# Substitutions in a minibinder against a Pedobacter cupin domain-containing protein

The target is a cupin domain-containing protein from Pedobacter.

Target sequence: MTKQIKQNCGIHFKLTILTSLLLISINSIAQDKIIRKELLTADIGSRVIKKVDVKEIKFRPGQQTGLHRHPCPVISYIVSGAVLFQVEGDTLKTLKAGDVAFEPADKRIIRFDNASKTKPLVFIPYYLINNEKVLIEMLPLKPKE

Starting minibinder: QLTEEEEKKLLKKEMKQLLKEFKEMIKKYKKSGKSGEEIRHVKGYYNNLEDLYQNNDTEQFKANKERFKKYLKEMKEKLKQ

In silico complex, binder last:
């Protein structure tokens, strides 16, 4: 056996191990990184918040709410499905799983409807309550001018 | 005086009766050719009431009962027009 063959085999083995360790280290660093995604910053004013009521709500396919308002601010996380969402004065949005809807206190909510005719919508509203006992107020249609 | 349990049972029965009335009104509005927005709004009332019923939320129903009754009366008046 020649010295040359043993030295080359040992160098290749060390190089292979070093390459594998580098790849493992790169993967480990990427997995340790905290990823932050901004979903909502909502201005609720100088309100006093005494409690937060949290629910999980499921809408059947095509289910609709109609015109309404909340006397307290409501923040909703979309768990699954999609919602057609519109606050009066804003454009209509389609929000999907992972998105957040903000319903300002006392603003008219034009639409909060399941966007799918075939799939359910699941969402989690957080009601930011002071002394309000009524959490949703159904509104009449505006008269025509 | 009703106990809390007895009141909840009564309120649940009232919700069920109102759900039947709203469901019938949706059918009548569709047959009468009311606008799509009017029908969507009636369905919104029905769906909110149904949510309260399915979740036994008798406190939110009690707080809103007069709104549901008033709107149902208005629906009946609009069918005469």
């Amino acid at each position: 056996m020649t010295k040359q063959i043993k030295q080359n085999c040992g160098i290749h083995f060390k190089l292979t191990i070093l390459t594998s360790l580098l790849l493992i280290s790169i993967n480990s660093i990427a997995q340790d990184k905290i990823i932050r995604k901004e979903l909502l910053t909502a201005d609720i004013g100088s309100r006093v918040i005494k409690k937060v009521d949290v629910k999980e709500i499921k809408f059947r396919p095509g289910q609709q709410t109609g015109l309404h308002r909340h006397p307290c601010p409501v923040i909703s996380y979309i768990v699954s499905g999609a919602v057609l969402f519109q606050v009066e004065g804003d454009t209509l949005k389609t929000l999907k799983a992972g998105d957040v809807a903000f319903e300002p206190a006392d603003k008219r909510i034009i639409r909060f409807d399941n966007a799918s005719k075939t799939k359910p919508l699941v969402f989690i509203p957080y009601y930011l309550i002071n002394n309000e006992k009524v959490l949703i107020e159904m509104l009449p249609l505006k008269p025509k001018e | 005086q009703l106990t809390e349990e007895e009141e909840k049972k009564l309120l649940k029965k009232e919700m069920k009766q109102l759900l039947k009335e709203f469901k019938e009104m949706i059918k009548k509005y569709k047959k009468s050719g009311k606008s799509g927005e009017e029908i969507r709004h009636v369905k919104g009332y029905y769906n909110n009431l149904e949510d309260l019923y399915q979740n036994n939320d008798t406190e939110q129903f009690k707080a809103n009962k007069e709104r549901f009754k008033k709107y149902l009366k208005e629906m009946k008046e609009k069918l005469k027009q």

All structures and binding outcomes here are computer predictions, not measurements.

## 1. E37->L, E50->A, R67->Y

These three binder substitutions were predicted to weaken binding greatly. In the starting design, E37 lay against target L141, while E50 and R67 formed salt bridges with target R60 and E137, respectively. Neutral side chains cannot keep those charge pairs, a plausible cost, but the variant could not be placed reliably on the target.

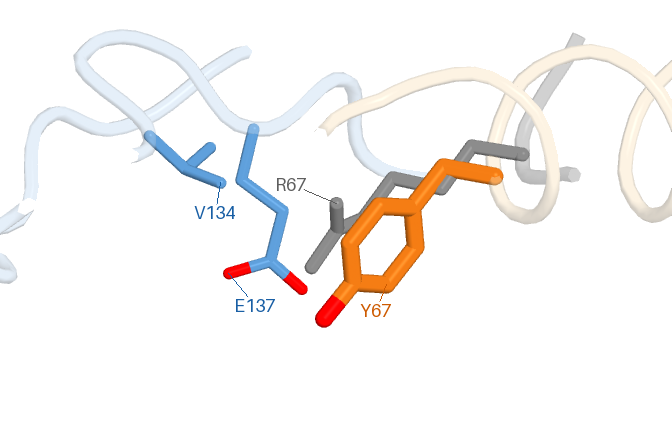
Binder R67->Y near target V134 and E137, with the old side chain gray, the new one orange and target residues blue. The close-ups each come from a single predicted structure, whose polar contacts are dashed; the discussion ignores those that don't recur across predictions.

## 2. G44->T, N47->T, D57->Q

Predicted binding was much weaker with this trio, and the binding position was uncertain. Binder G44, on helix 2, had grazed the target's Q64–G66 loop, where a branched threonine may not fit. The shorter T47 might also miss the hydrogen bonds from N47 to target Q63 and the backbone of target Q64. Binder D57, in a loop, had no lasting contact.

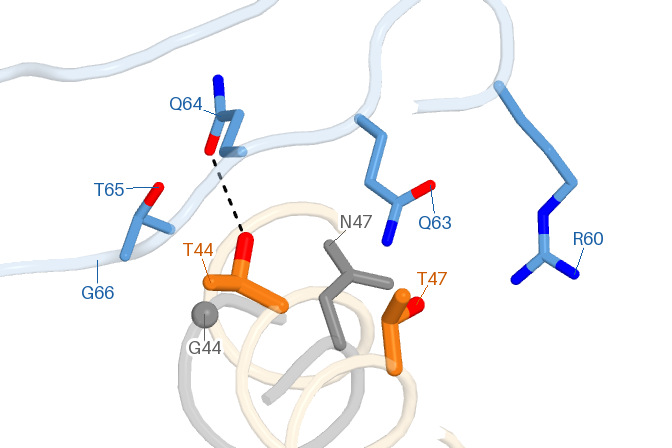
Binder N47->T and G44->T near target R60 and Q63–G66.

## 3. E37->Q, H41->Y, N48->F

The calculation disfavored this variant and left its placement unresolved. Binder H41 had sat against target L67 and L141 and hydrogen-bonded to the backbone of target L139, while binder N48 bonded to the backbone of target T65. Phenylalanine has no side-chain donor and tyrosine's lies farther out, so both bonds may have been lost.

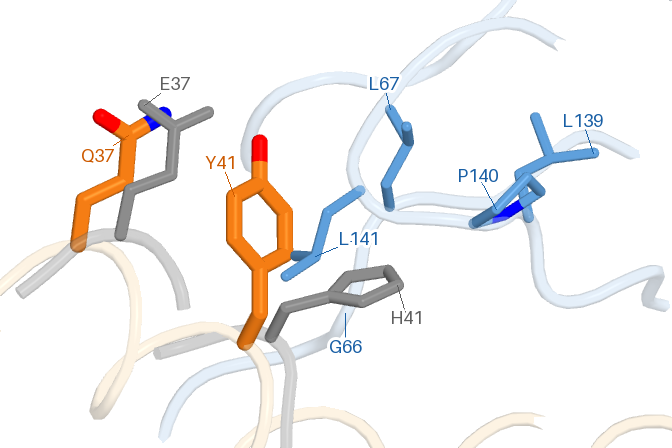
Binder H41->Y and E37->Q near target G66, L67 and L139–L141.

## 4. R40->M, E50->K, D51->E

This combination was predicted to bind far worse, with no dependable model of the complex. Binder R40 had rested on target Q64 and R111, hydrogen-bonded to the backbone of target I110 and paired with target D113. Methionine could supply only the packing, and K50 would face target R60 with a like charge. Binder D51 had no regular partner.

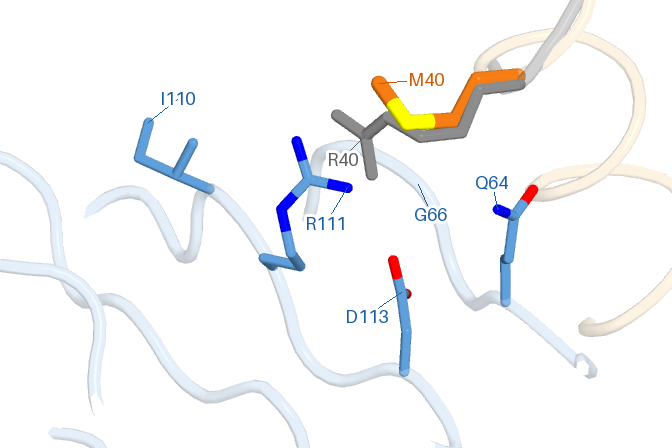
Binder R40->M, overlaid on the earlier design's pose, near target Q64, I110, R111 and D113.

## 5. E38->Y, H41->W, E50->Q

Together these were strongly disfavored by the calculation. Binder E38 had only brushed target L141. Tryptophan may be too bulky for the space H41 occupied by target L67 and L141, and Q50 gave up the charge that paired with target R60. Without a trustworthy bound structure, these remain guesses.

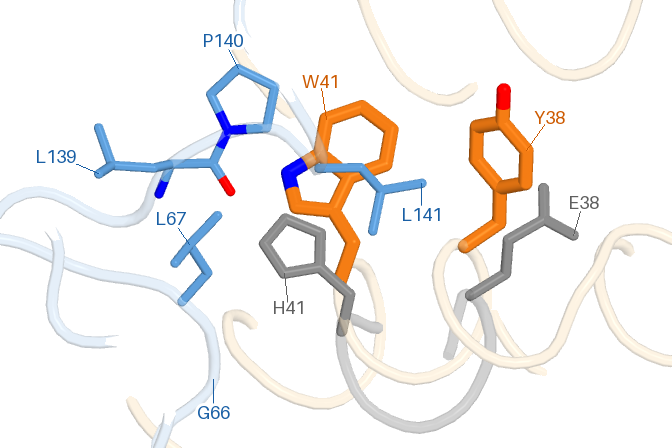
Binder H41->W and E38->Y near target G66, L67 and L139–L141.

## 6. R40->Y, N64->Q

Made on the starting design, this pair had weaker predicted binding. Tyrosine removed the charge with which binder R40 engaged target D113, and glutamine lengthened a helix 3 side chain that had just reached target V134 and I136. The new contacts could not be modelled reliably.

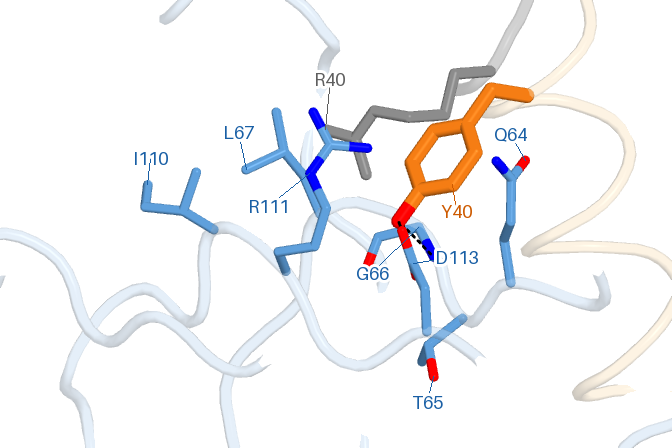
Binder R40->Y near target Q64–L67, I110, R111 and D113.

## 7. K43->Y, N64->Q

The variant was predicted to bind worse and had no well-defined position on the target. Both original residues were marginal, binder K43 skimming target Q64 and binder N64 skimming target V134 and I136, so the old contacts offer little explanation.

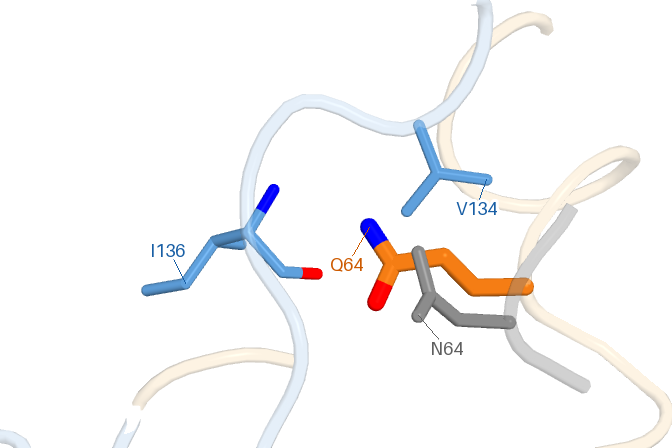
Binder N64->Q near target V134 and I136.

## 8. R40->K

This lone substitution was predicted to weaken binding sharply, and the binder's placement became uncertain. Positive charge alone was therefore insufficient at binder position 40. Arginine's flat end can lie against target Q64 and R111 while offering hydrogen bonds toward target I110 and D113, which lysine's compact amine probably could not imitate.

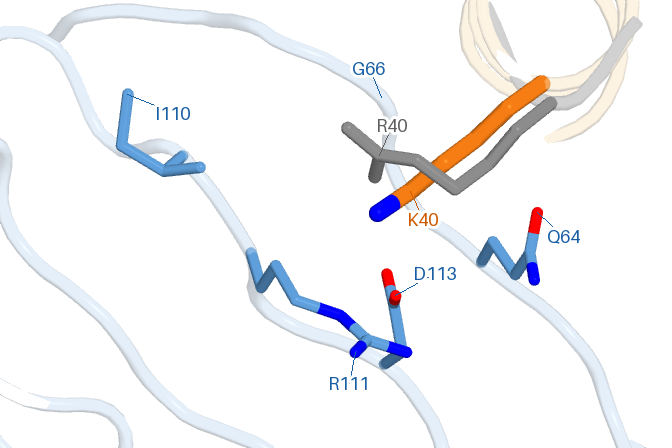
Binder R40->K near target Q64, G66, I110, R111 and D113.

## 9. R40->W, G44->Q, N47->Q

Predicted binding was far weaker for this set, which yielded no convincing complex. All three substitutions enlarged helix 2 residues facing the target loop around Q64. Crowding is a reasonable inference, as is loss of the salt bridge between binder R40 and target D113. The starting design remained the best design so far.

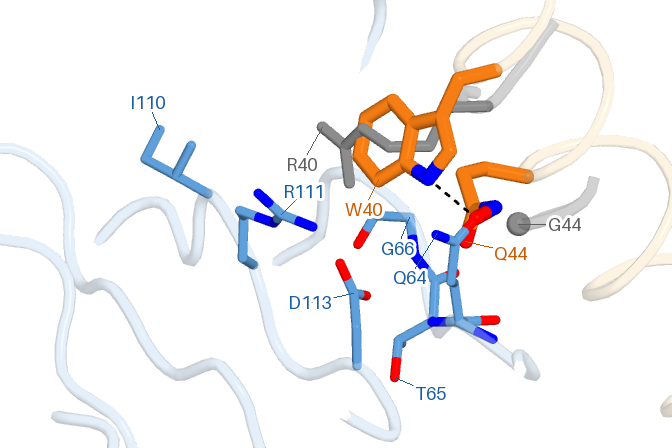
Binder R40->W and G44->Q near target Q64–G66, I110, R111 and D113.

## 10. H41->Q, Y45->W, F61->Y

The calculation favored this variant, and it became the best design so far. Binder Y45 had rested only on target M138, whereas the larger W45 covered target M138, L139 and P140 and hydrogen-bonded to the L139 backbone. Binder H41 had bonded to that backbone; Q41 bonded to the backbone of target L67 instead and lay against target G66 and L141.

Binder position 61 stayed clear of the target, and binder N47 lost its hydrogen bond to target Q63. Broader coverage of a nonpolar loop may have helped, though no substitution was tested separately.

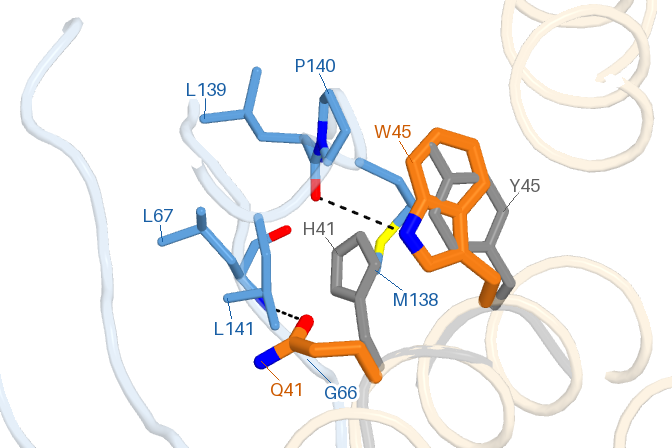
Binder H41->Q and Y45->W near target G66, L67 and M138–L141.

## 11. E37->L, R40->L, Q60->M

These substitutions were predicted to make binding much weaker, leaving the bound arrangement in doubt. In the best design so far, binder E37 paired with target R111, binder R40 with target D113, and binder Q60 hydrogen-bonded to the backbones of target K133 and L135. The nonpolar replacements could maintain none of these interactions.

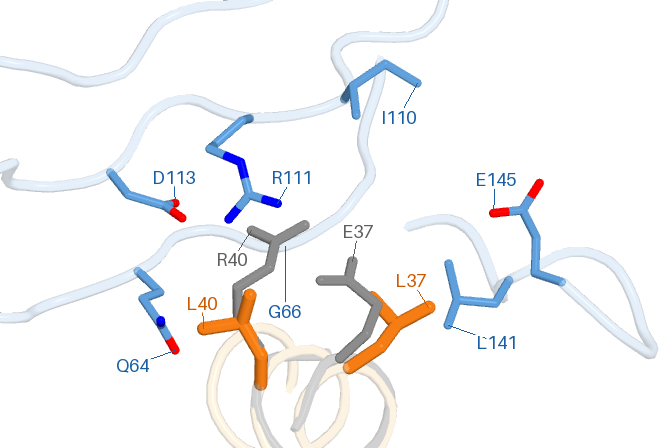
Binder R40->L and E37->L, overlaid on the earlier design's pose, near target Q64, R111, D113 and L141.

## 12. A63->L

Predicted binding was stronger with this single substitution, which was carried forward. Binder A63, on helix 3, had scarcely reached target V134, but leucine nestled against both V134 and K133 of the target. It probably filled spare room with nonpolar contact, since even lysine offers a hydrocarbon stem. An unfavorable approach between binder R67 and target R69 also disappeared.

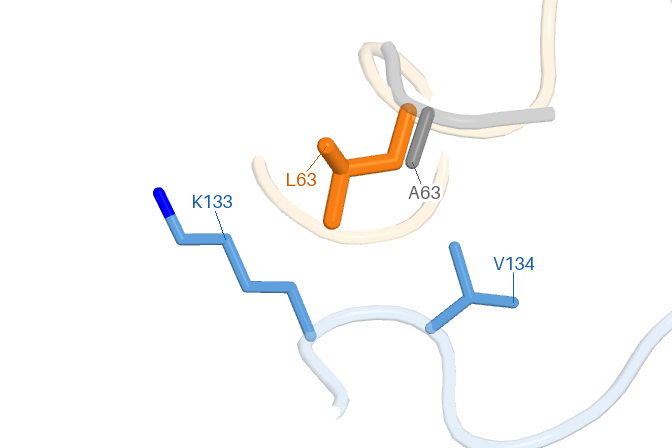
Binder A63->L near target K133 and V134.

## 13. G44->N, N48->Q, R67->Y

This variant was heavily disfavored by the calculation, and its new contacts could not be established. It again put a side chain at binder position 44, close to target Q64–G66. It also lengthened binder N48, which lay against target M138, and removed the charge pairing binder R67 with target E137. Any of these could have contributed.

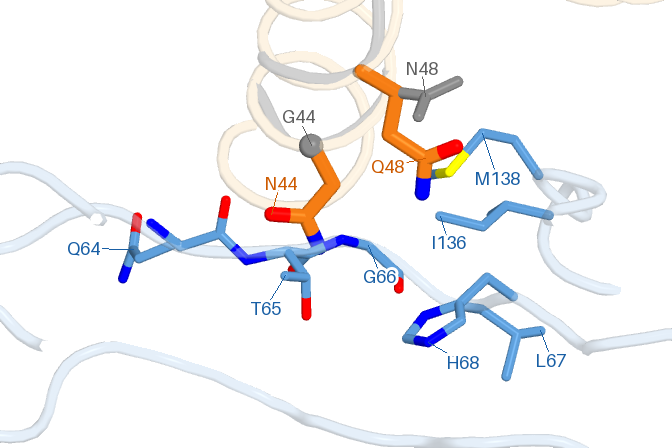
Binder G44->N and N48->Q, overlaid on the earlier design's pose, near target Q64–H68, I136 and M138.

## 14. Q60->N, N64->D

The pair was predicted to bind much worse, with no reliable placement. Asparagine keeps the amide of binder Q60 but may be too short to reach the backbones of target K133 and L135. Binder D64 introduced a negative charge where N64 had grazed target E137, possibly causing repulsion.

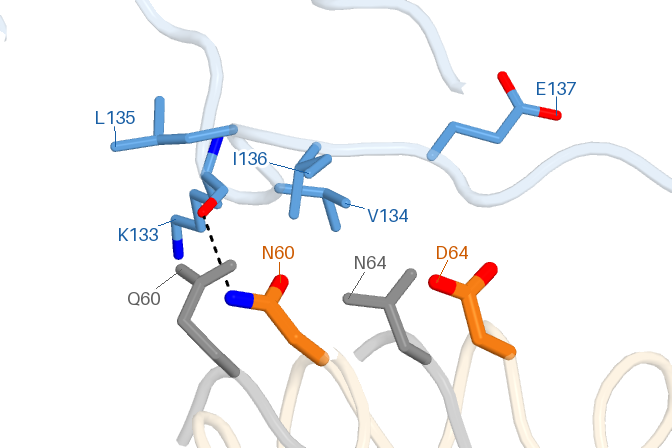
Binder Q60->N and N64->D near target K133–E137.

## 15. K43->T, W45->I, E50->W

A large weakening of binding was predicted for this trio. Binder I45 kept contact with target M138 but lost tryptophan's reach to target L139 and P140. Binder W50 found no stable partner in place of the salt bridge with target R60, while T43, like K43, only brushed target Q64. The losses apparently outweighed a new hydrogen bond from binder Q41 to the backbone of target L139.

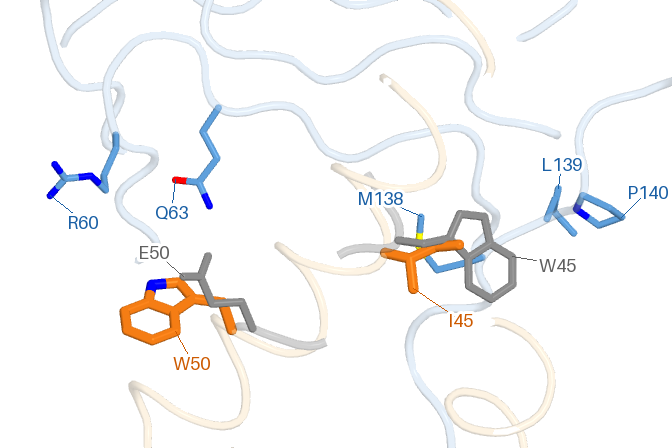
Binder W45->I and E50->W near target R60, Q63 and M138–P140.

## 16. E38->D, R40->Y, N64->Q

This variant was predicted to bind better and became the best design so far. Binder Y40 gave up arginine's salt bridge and backbone bond, but lay against target Q64, G66, R111 and D113, hydrogen-bonding to the last two. It also removed a positive charge beside target R111. Binder Q64 turned a glancing contact into packing on target V134 and a bond to the backbone of target I136. Binder D38 merely skimmed target L141.

Binder Q41 and W45 gained backbone bonds to target L139, and binder R67 to target M138. Binder N47 stopped packing against target Q63, and binder Q60 lost its bond to target L135.

R40->Y and N64->Q had been disfavored together in variant 6. The intervening substitutions or E38->D presumably made the difference, so a rejected pair can merit retesting in new surroundings.

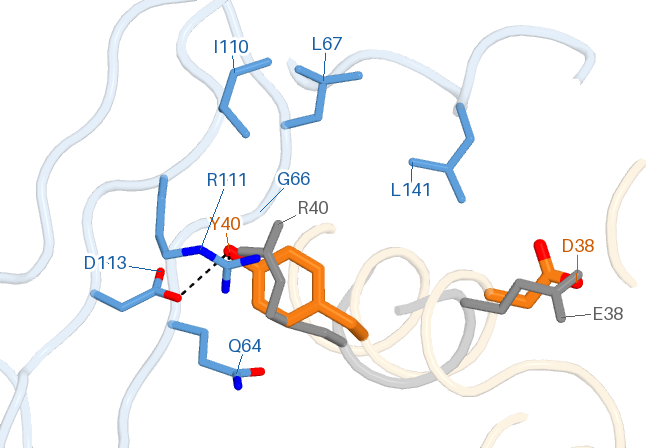
Binder R40->Y and E38->D near target Q64, G66, R111, D113 and L141.

## 17. K31->E, N48->H

Predicted binding was weaker with these two. Binder position 31, on helix 1, stayed off the target. Binder H48 added target I136 to asparagine's contact with target M138, and binder E37 settled against target L141. However, binder Y40 lost its hydrogen bond to target R111 and binder Q41 its packing on target G66. The ring may have shifted helix 2, though the cause is unclear.

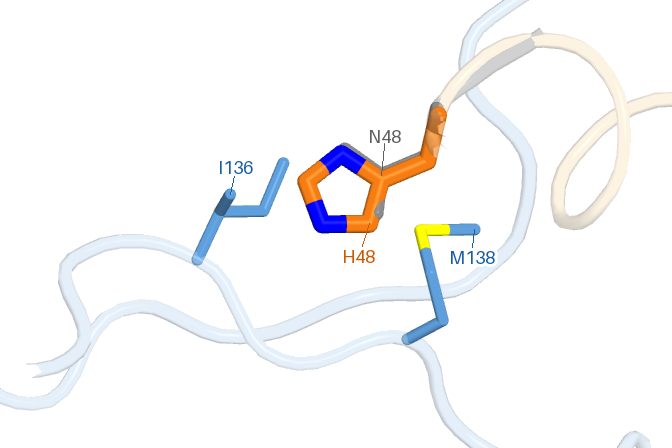
Binder N48->H near target I136 and M138.

## 18. Q64->R, R67->K

Predicted binding was essentially unchanged, and neither substitution was kept. Binder R64 still touched target V134 but lacked glutamine's backbone bond to target I136. Binder K67 exchanged arginine's backbone bond to target M138 for a salt bridge with target E137. Elsewhere, binder E37 gained packing on target L141 and binder Q41 lost it on target G66. Gains and losses seem to have balanced.

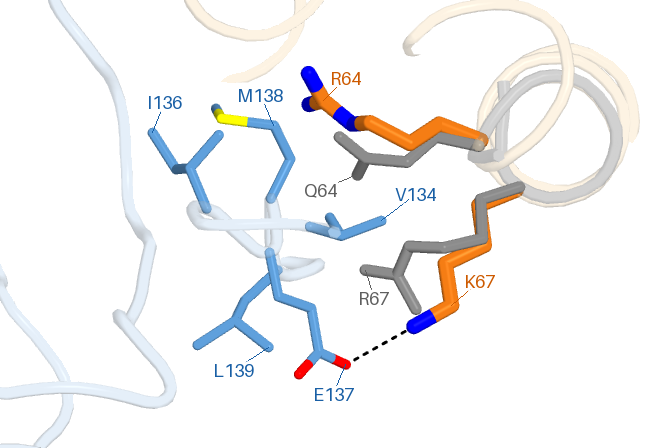
Binder Q64->R and R67->K near target V134 and I136–L139.

## 19. K28->Q, E37->A

These substitutions were predicted to strengthen binding and were retained. Binder position 28, on helix 1, had no persistent target contact, and A37 only grazed target L141, as E37 had. Binder Y40 even lost its hydrogen bond to target R111. The contacts do not explain the gain, although alanine generally stabilizes helices.

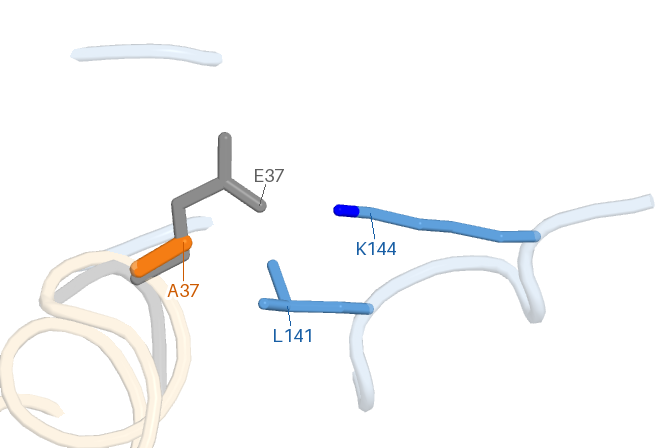
Binder E37->A near target L141 and K144.

## What the predictions favor for this target

Variant 19 was the best overall, with a confidently modelled interface and much stronger predicted binding than the start. It carried K28->Q, E37->A, E38->D, R40->Y, H41->Q, Y45->W, F61->Y, A63->L and N64->Q.

Final minibinder: QLTEEEEKKLLKKEMKQLLKEFKEMIKQYKKSGKSGADIYQVKGWYNNLEDLYQNNDTEQYKLQKERFKKYLKEMKEKLKQ

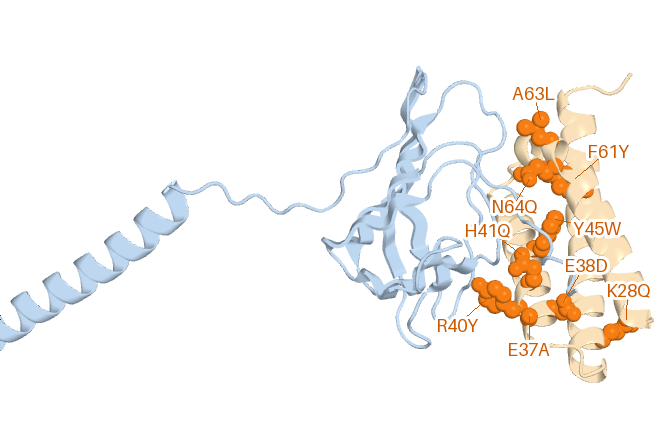
The final complex, with the target pale blue, the binder pale orange and side chains that differ from the start as orange spheres.

On binder helix 2, the predictions favor a flat, hydrogen-bonding side chain at position 40 against target R111 and D113, with tyrosine suiting the later designs. They favor Q41 bonding to the backbones of target L67 and L139, and a broad W45 over target M138 and L139. Binder N47 and N48 were retained against target Q64 and M138, as was the acidic E50 opposite target R60.

On helix 3, the clearest preference, tested alone, is for nonpolar L63 against target K133 and V134. Long polar side chains at binder positions 60, 64 and 67 reach the backbones of target K133, I136 and M138, while the unchanged binder Y71 rests on target P140.

The predictions argue against lysine at binder position 40. They also discourage enlarging G44, replacing E50 or Q60, shrinking W45 and putting rings at position 48, although those changes were only tested alongside others.